Designing a minibinder against a DUF5018 domain-containing protein

The binder covers a patch of strands and neighbouring loops on a DUF5018 domain-containing protein from Echinicola strongylocentroti. This surface mixes nonpolar side chains, arginines, glutamates and exposed backbone.

Target sequence: MDLSQYGDTAFLLDARLFRLEEADRQVWEEDGVVTGARRVFISEGAAVIDNDNFTATITISEENADYLSLLGITFTHRAMKIEPVGDAPRAGIPADFSDRSFVYTVHSADGTTHDWTVFVEVEGEGAGN

Starting binder, 72 residues: MNEFLKKLKEKIDSSKSIEEVEEAFDGEPFKLSKEEKEKMKELIEEIEKKFGVTPDEFEGIFFEIIQVVYLN

Backbone model:
Amino acid sequence: MDLSQYGDTAFLLDARLFRLEEADRQVWEEDGVVTGARRVFISEGAAVIDNDNFTATITISEENADYLSLLGITFTHRAMKIEPVGDAPRAGIPADFSDRSFVYTVHSADGTTHDWTVFVEVEGEGAGN
Amino acid sequence: MNEFLKKLKEKIDSSKSIEEVEEAFDGEPFKLSKEEKEKMKELIEEIEKKFGVTPDEFEGIFFEIIQVVYLN
């Protein structure tokens, strides 16, 4: 496929958070039985995307705030690559999201990049009082 | 390199899509030593580059690999 036809694709279209839930199956053996996991998405709707400022804001419910220490993130995009900046969690790799603000460099196939800031908001916390 | 990793690497090298690899490796528990987990992290990066995917897109055997490598 000729990727040049996509132009600048250094944009996030959506971002979602998932927690891991224990599944009813064994996935590996090291020195014991290890129970596998499945993804359970906890985002409240689609992320709010700001293409002018390169921000994506994910909202989770107050009930799910306790899971911030171990979540995964997924991105909807047409970019060539999304690269974590600093300690930002890699997409799909479970990590601590308690800092609620993370930077990702989004690369277009044409070489263009934009640094996106991903925010996590907890519904009902501090919102516009 | 254990036999599972060797077969996986060979299938990755010969395949044109991540789905082709996922369909070939289904369902069996596997074992990785600590050293093999580190080698698997390198292979994950190779998969990302070759197929233009990120680990959040992983399904089947590759999602199981994420669980083995990063949750254990």

All structures and binding outcomes here come from computation, and none is a measurement. Each step makes one or more swaps in the best binder so far, called the reference.

1. What happens to binding with Pro55Ala/Gln67Ala? It is predicted to improve, and this becomes the reference. The pose shifts. Loop residue Ala55 keeps proline's contacts with target Gly92 and Ile93 and adds a backbone hydrogen bond to target Arg39. In helix 4, Ala67 gives up glutamine's hydrogen bond to target Ala37 and only grazes the surface. Smaller side chains may let the binder settle differently, but neither swap can be credited alone.

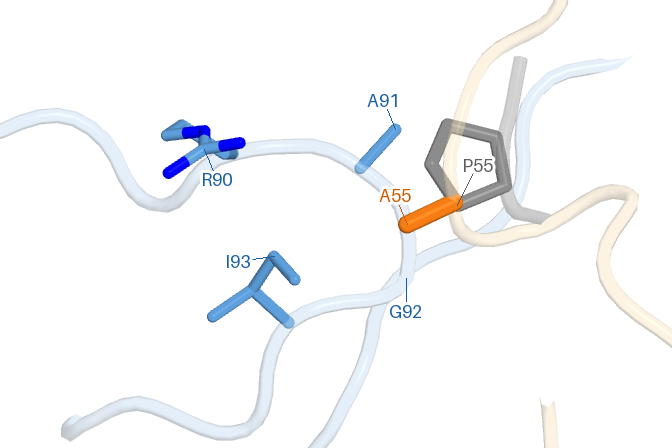
Pro55Ala beside target Arg90 to Ile93, with the old side chain gray, the new one orange and target residues blue. Only one of the repeated predictions is pictured each time, with dashes for its possible hydrogen bonds; some don't hold up in repeat predictions, and the text doesn't count them.

2. Does Phe30Leu leave binding increased, decreased or unchanged? Decreased, by prediction. The loop phenylalanine has no lasting target contact, whereas leucine pairs its backbone with that of target Trp28. However, the binder shifts, and its Ile66 and Tyr70 lose target Pro94, which may outweigh the new hydrogen bond.

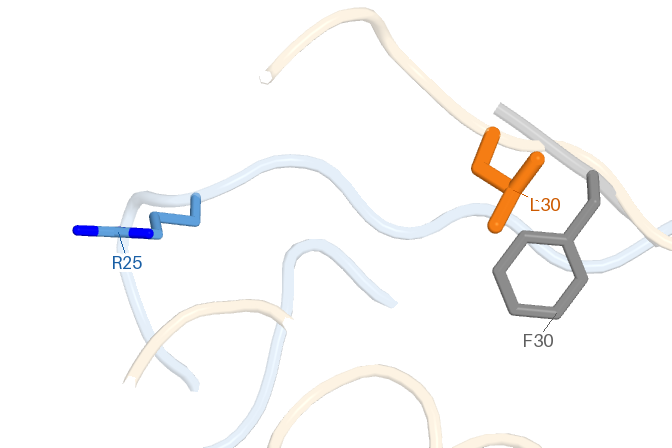
Phe30Leu, shown with target Arg25.

3. How is binding affected by Glu64Asn? Hardly at all in the model, so the reference stands. The helix 4 glutamate hydrogen-bonds to the backbone of target Gly36, while the shorter asparagine just brushes target Thr35 to Ala37. That bond seems to contribute little here.

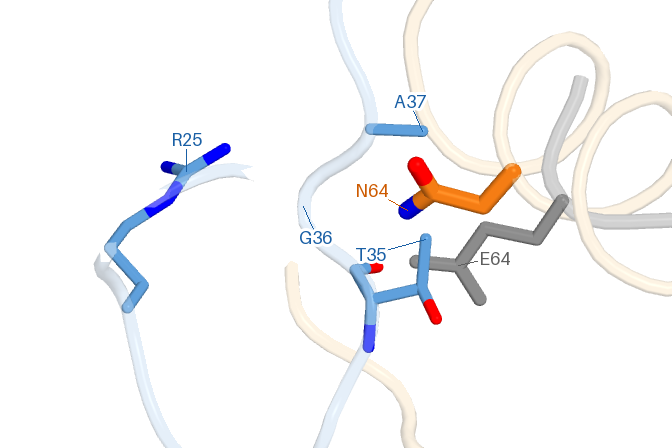
Glu64Asn with target Arg25, Thr35, Gly36 and Ala37.

4. What follows from Phe58Glu/Tyr70Arg? Decline, and a steep one, in predicted binding. In the reference, the loop backbone at Phe58 hydrogen-bonds to target Arg39, and Tyr70 in helix 4 rests on target Ile93 and Pro94. The variant cannot be placed reliably. A charge may suit that nonpolar patch poorly, though either swap could be responsible.

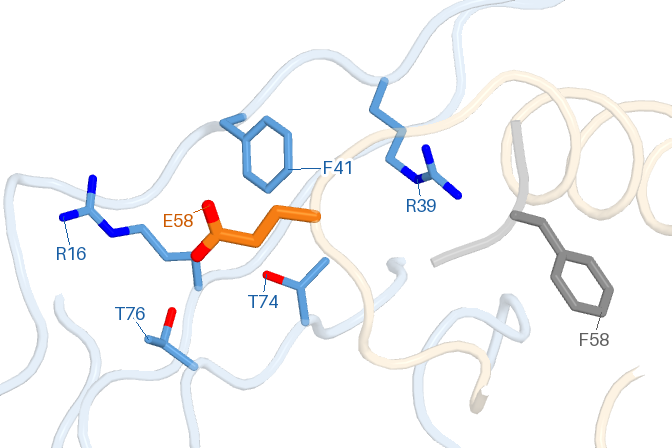
Phe58Glu, overlaid on the earlier pose, with target Arg16, Arg39, Phe41, Thr74 and Thr76.

5. Is Phe63Tyr a gain-of-affinity swap? No, predicted affinity is about the same, and Phe63 stays. From helix 4, phenylalanine lies against target Leu20 and Ala37 to Arg39. Tyrosine, in a shifted pose, meets target Phe18, Arg39 and Gly92, hydrogen-bonding to the glycine's backbone. Gains and losses appear to cancel.

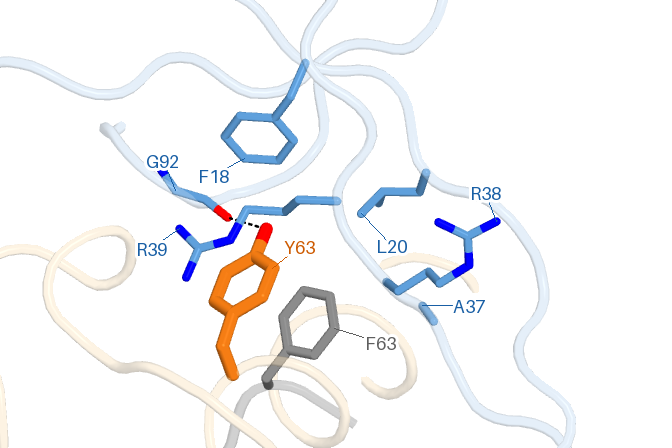
Phe63Tyr among target Phe18, Leu20, Ala37 to Arg39, and Gly92.

6. What does Leu71Met do to binding? It strengthens predicted binding and joins the reference. Leucine, at the end of helix 4, touches target Leu20 and Glu22; methionine keeps only Leu20 as the pose shifts. Its flexible, unbranched chain may fit more comfortably, but the contacts do not explain the gain.

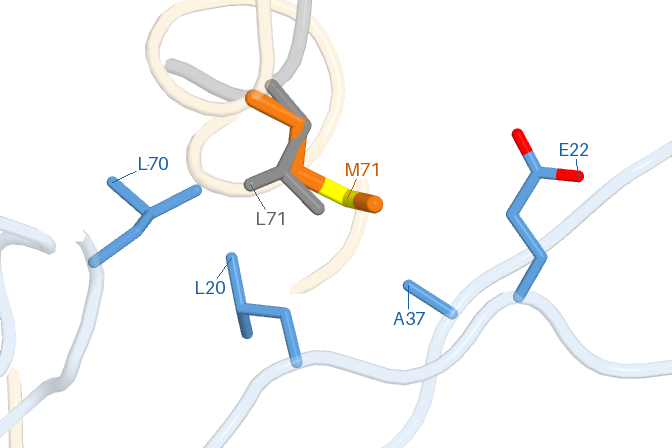
Leu71Met near target Leu20, Glu22, Ala37 and Leu70.

7. What happens if we go with Ala55Leu? Modelled binding gets much weaker. The loop alanine sits against target Gly92 and Ile93, and with leucine no dependable pose emerges. The binder probably comes too close to this target loop to accommodate a bulky, branched side chain.

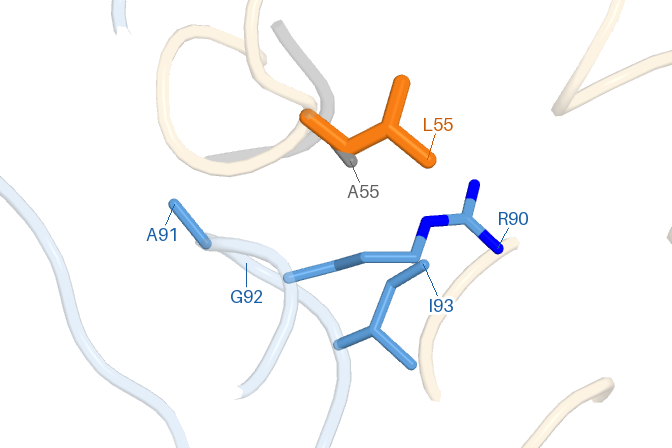
Ala55Leu beside target Arg90, Ala91, Gly92 and Ile93.

8. Is binding increased, decreased or unchanged by Tyr70Gln? Greatly decreased, the model predicts. Tyrosine covers target Ile93 and Pro94, while the glutamine variant has no trustworthy placement. Aromatic rings stack well on proline, and a flexible amide likely cannot replace that broad surface.

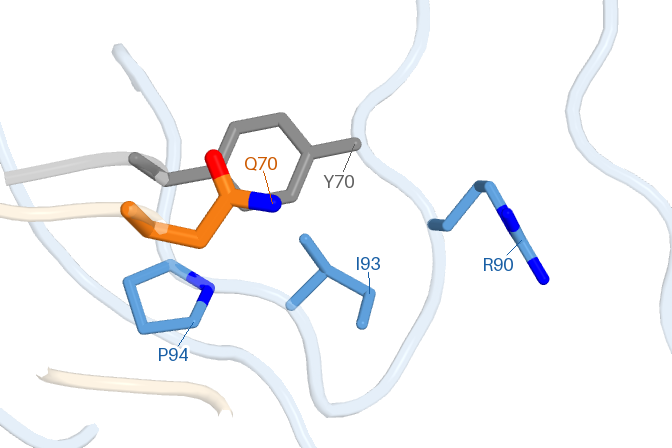
Tyr70Gln with target Arg90, Ile93 and Pro94.

9. How does Phe63Val affect binding? It doesn't, really, in the prediction, and the swap is not kept. Valine loses target Leu20 but still lies along target Ala37 to Arg39, and binder Ala55 gains a backbone hydrogen bond to that arginine. A smaller nonpolar group seems sufficient here.

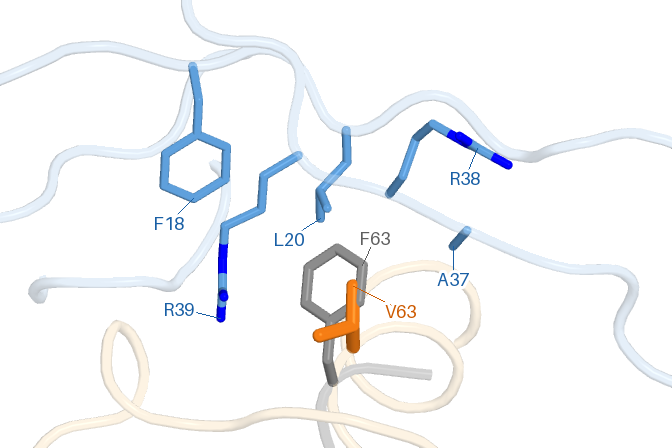
Phe63Val with target Phe18, Leu20 and Ala37 to Arg39.

10. Which word describes the effect of Glu48Trp? Decline, predicted to be large. Glu48 in helix 3 forms a salt bridge with target Arg90. Tryptophan still touches the arginine but cannot pair with its charge, suggesting that contact alone is not enough.

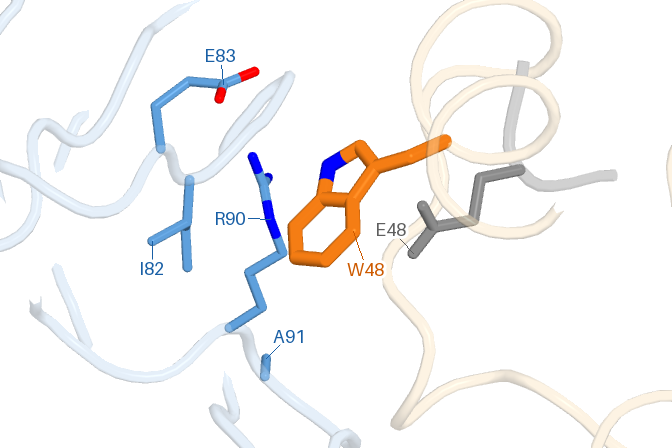
Glu48Trp near target Ile82, Glu83, Arg90 and Ala91.

11. Does Ala55Ser/Glu64Ile bring a gain in affinity? No, it sharply reduces computed affinity. Serine keeps alanine's contacts with target Gly92 and Ile93. Isoleucine rests on target Gly36 and Ala37 but lacks the salt bridge to target Arg25 and the hydrogen bond to Ala37's backbone that glutamate makes in this reference. The cost could lie in those losses, in serine's hydroxyl meeting a nonpolar spot, or both.

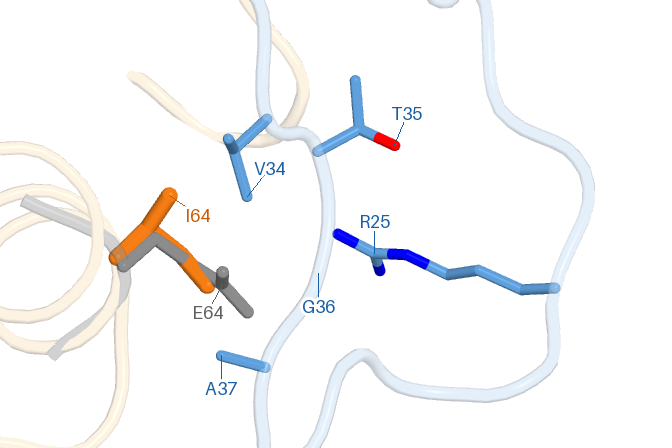
Glu64Ile with target Arg25 and Val34 to Ala37.

12. What does Glu64Arg/Tyr70Arg do to binding? It severely weakens predicted binding, leaving no reliable pose. One arginine replaces the partner of target Arg25 with a like charge, and the other removes the ring lying on target Ile93 and Pro94. Both are plausible causes, and this step cannot separate them.

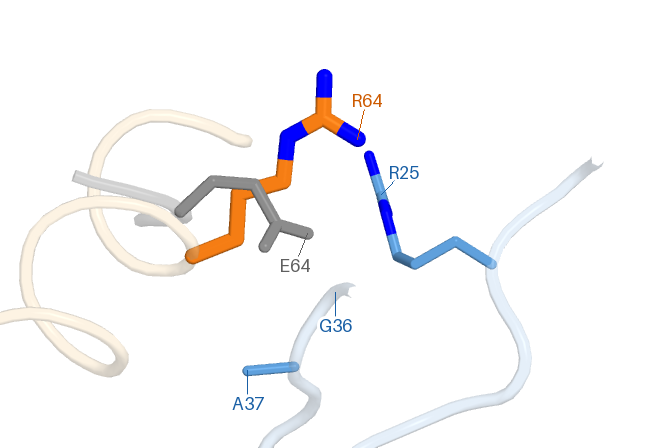
Glu64Arg, overlaid on the earlier pose, with target Arg25, Gly36 and Ala37.

13. What becomes of binding with Glu48Val? It is expected to get far weaker. Valine touches target Arg90 without glutamate's salt bridge, and binder Glu45 loses its own bridge to that arginine. With both a large and a small uncharged replacement faring badly, charge is the likely requirement.

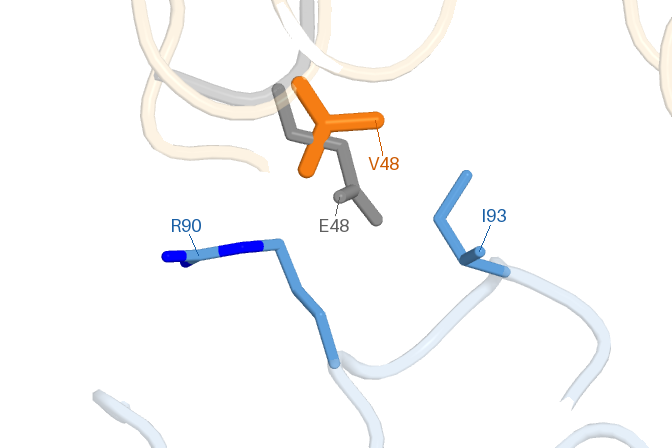
Glu48Val with target Arg90 and Ile93, the old binder superimposed on the new pose.

14. Does Met71Ala increase binding, decrease it or leave it unchanged? It decreases modelled binding. Alanine contacts target Trp28 instead of Leu20, and binder Glu64 loses its salt bridge to target Arg25. A methyl group is probably too short to fill methionine's place.

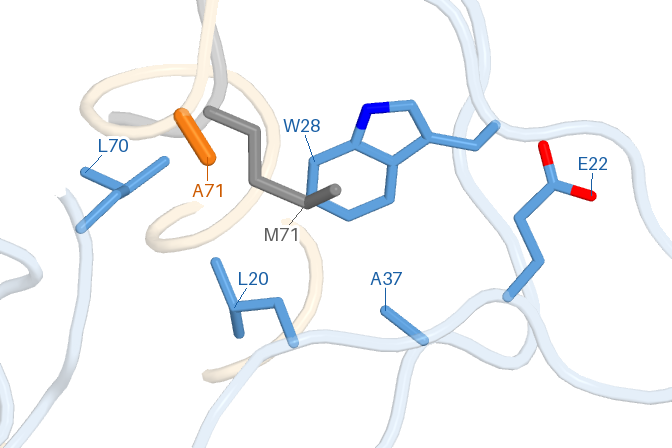
Met71Ala among target Leu20, Glu22, Trp28, Ala37 and Leu70.

15. How is binding affected by Glu64Gln? Positively, by prediction, and the reference now carries Gln64. Glutamine gives up the salt bridge to target Arg25, keeps the hydrogen bond to target Ala37's backbone and lies against target Val27. Binder Met71 also gains target Glu22. An amide of the same reach, able to donate and accept hydrogen bonds, may suit this strand better than a charge.

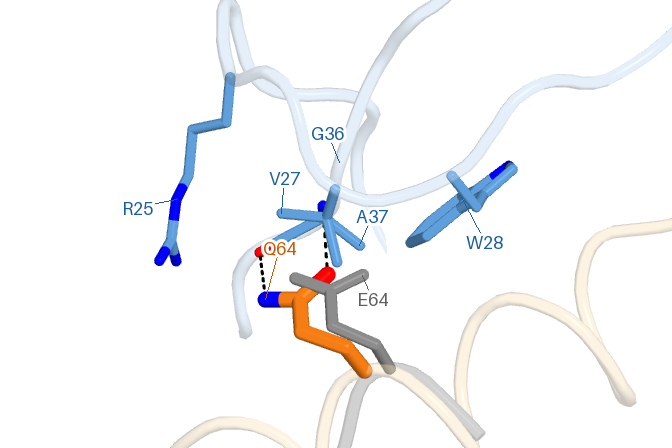
Glu64Gln with target Arg25, Val27, Trp28, Gly36 and Ala37.

16. What does Phe63Tyr bring to this reference? Decline, and the predicted drop is large. As in step 5, tyrosine trades target Leu20, Ala37 and Arg38 for Phe18 and Gly92. This time the shift pulls binder Pro29 off target Trp28 and Val34 and breaks binder Asp56's backbone bond to target Ala91. A swap's cost evidently can depend on the rest of the binder.

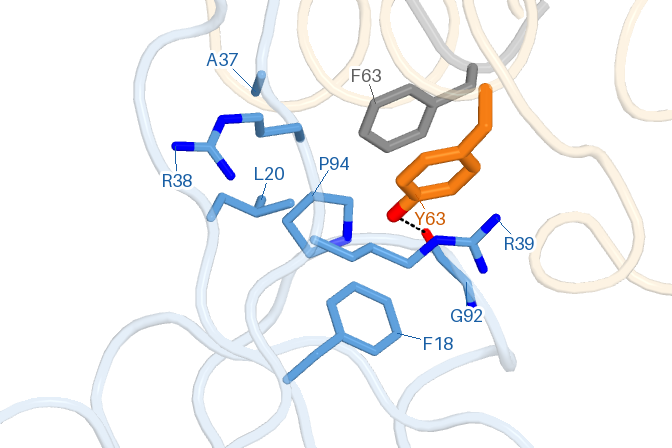
Phe63Tyr with target Phe18, Leu20, Ala37 to Arg39, Gly92 and Pro94.

17. Is Thr54Ser a gain-of-affinity swap? No, computed affinity is essentially unchanged, so Thr54 remains. Either loop residue only skims target Ala91, which suggests that threonine's extra methyl matters little.

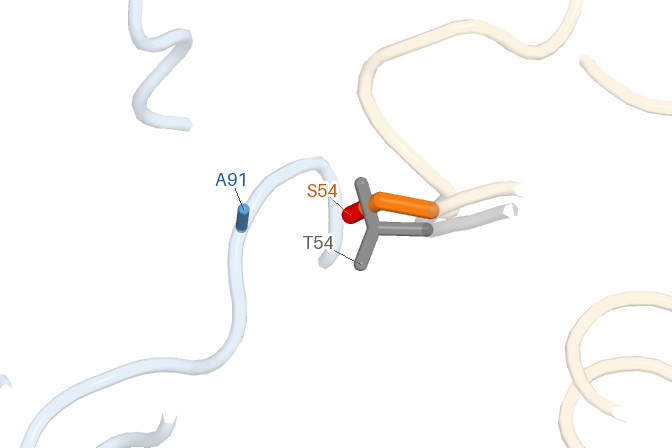
Thr54Ser beside target Ala91.

18. What does Met71Tyr do to binding? It weakens it in the model. Methionine runs along target Leu20, Glu21 and Glu22. Tyrosine hydrogen-bonds to Leu20's backbone and touches target Leu20 and Leu70, but leaves both glutamates, while binder Lys31 and Asn72 lose target Glu29 and Glu30, respectively. The rigid ring may fit less well despite its added bond.

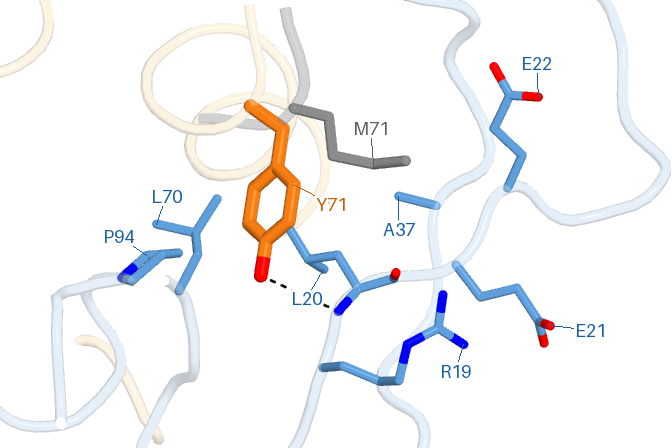
Met71Tyr with target Arg19 to Glu22, Ala37, Leu70 and Pro94.

19. What happens to binding if we go with Gln64Leu? It is predicted to get weaker. Leucine lies along target Thr35 to Ala37 but cannot make glutamine's hydrogen bond to Ala37, and binder Phe30 loses its backbone bond to target Val27. Lost polar contacts may be the cause, although asparagine does without a hydrogen bond in step 3, on an earlier reference.

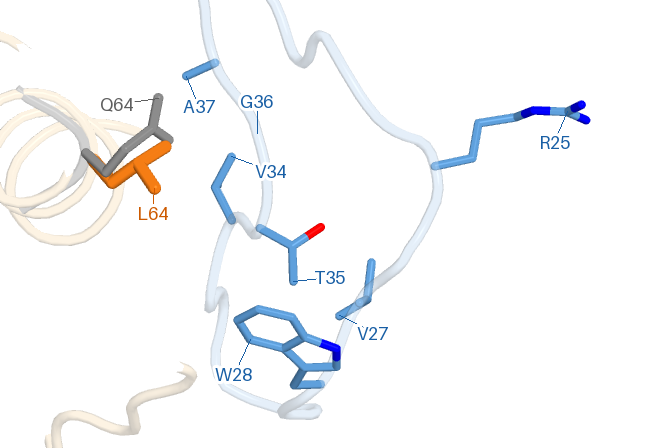
Gln64Leu with target Arg25, Val27, Trp28 and Val34 to Ala37.

The best design is the reference from step 15, carrying Pro55Ala/Glu64Gln/Gln67Ala/Leu71Met. Its predicted binding is far better than the starting binder's, and its interface is modelled with confidence.

Final sequence: MNEFLKKLKEKIDSSKSIEEVEEAFDGEPFKLSKEEKEKMKELIEEIEKKFGVTADEFEGIFFQIIAVVYMN

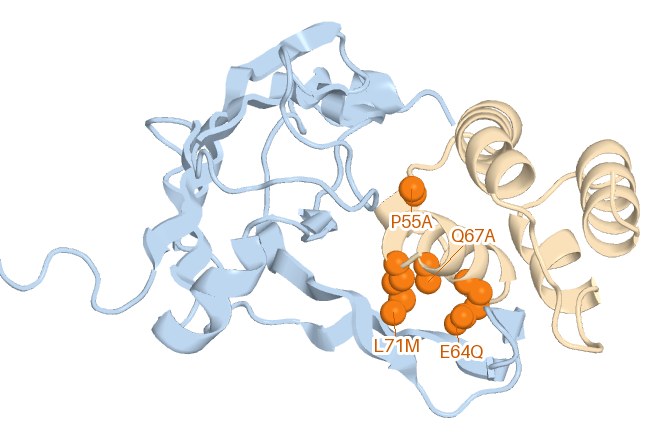
The whole final complex, with the target pale blue, the binder pale orange and side chains that differ from the start as orange spheres.

What does this target want from a binder? Around its loop from Arg90 to Pro94, the predictions favor glutamate at binder position 48 to pair with the arginine, a small alanine at 55 and tyrosine's ring at 70. Binder Glu45 adds another salt bridge, and binder Phe30, Asp56 and Phe58 supply backbone hydrogen bonds across the site.

Along the target's strands, they favor a nonpolar phenylalanine or valine at binder position 63, glutamine at 64 to reach target Ala37's backbone, and flexible methionine at 71 against target Leu20. Binder Ala67 is supported only together with Ala55.

The predictions argue against removing the charge at binder position 48, adding bulk at 55, replacing the ring at 70 with a flexible polar chain, or using leucine at 64, alanine or tyrosine at 71, or tyrosine at 63 in the final design. They also caution against trusting a new hydrogen bond when it comes at the expense of contacts elsewhere.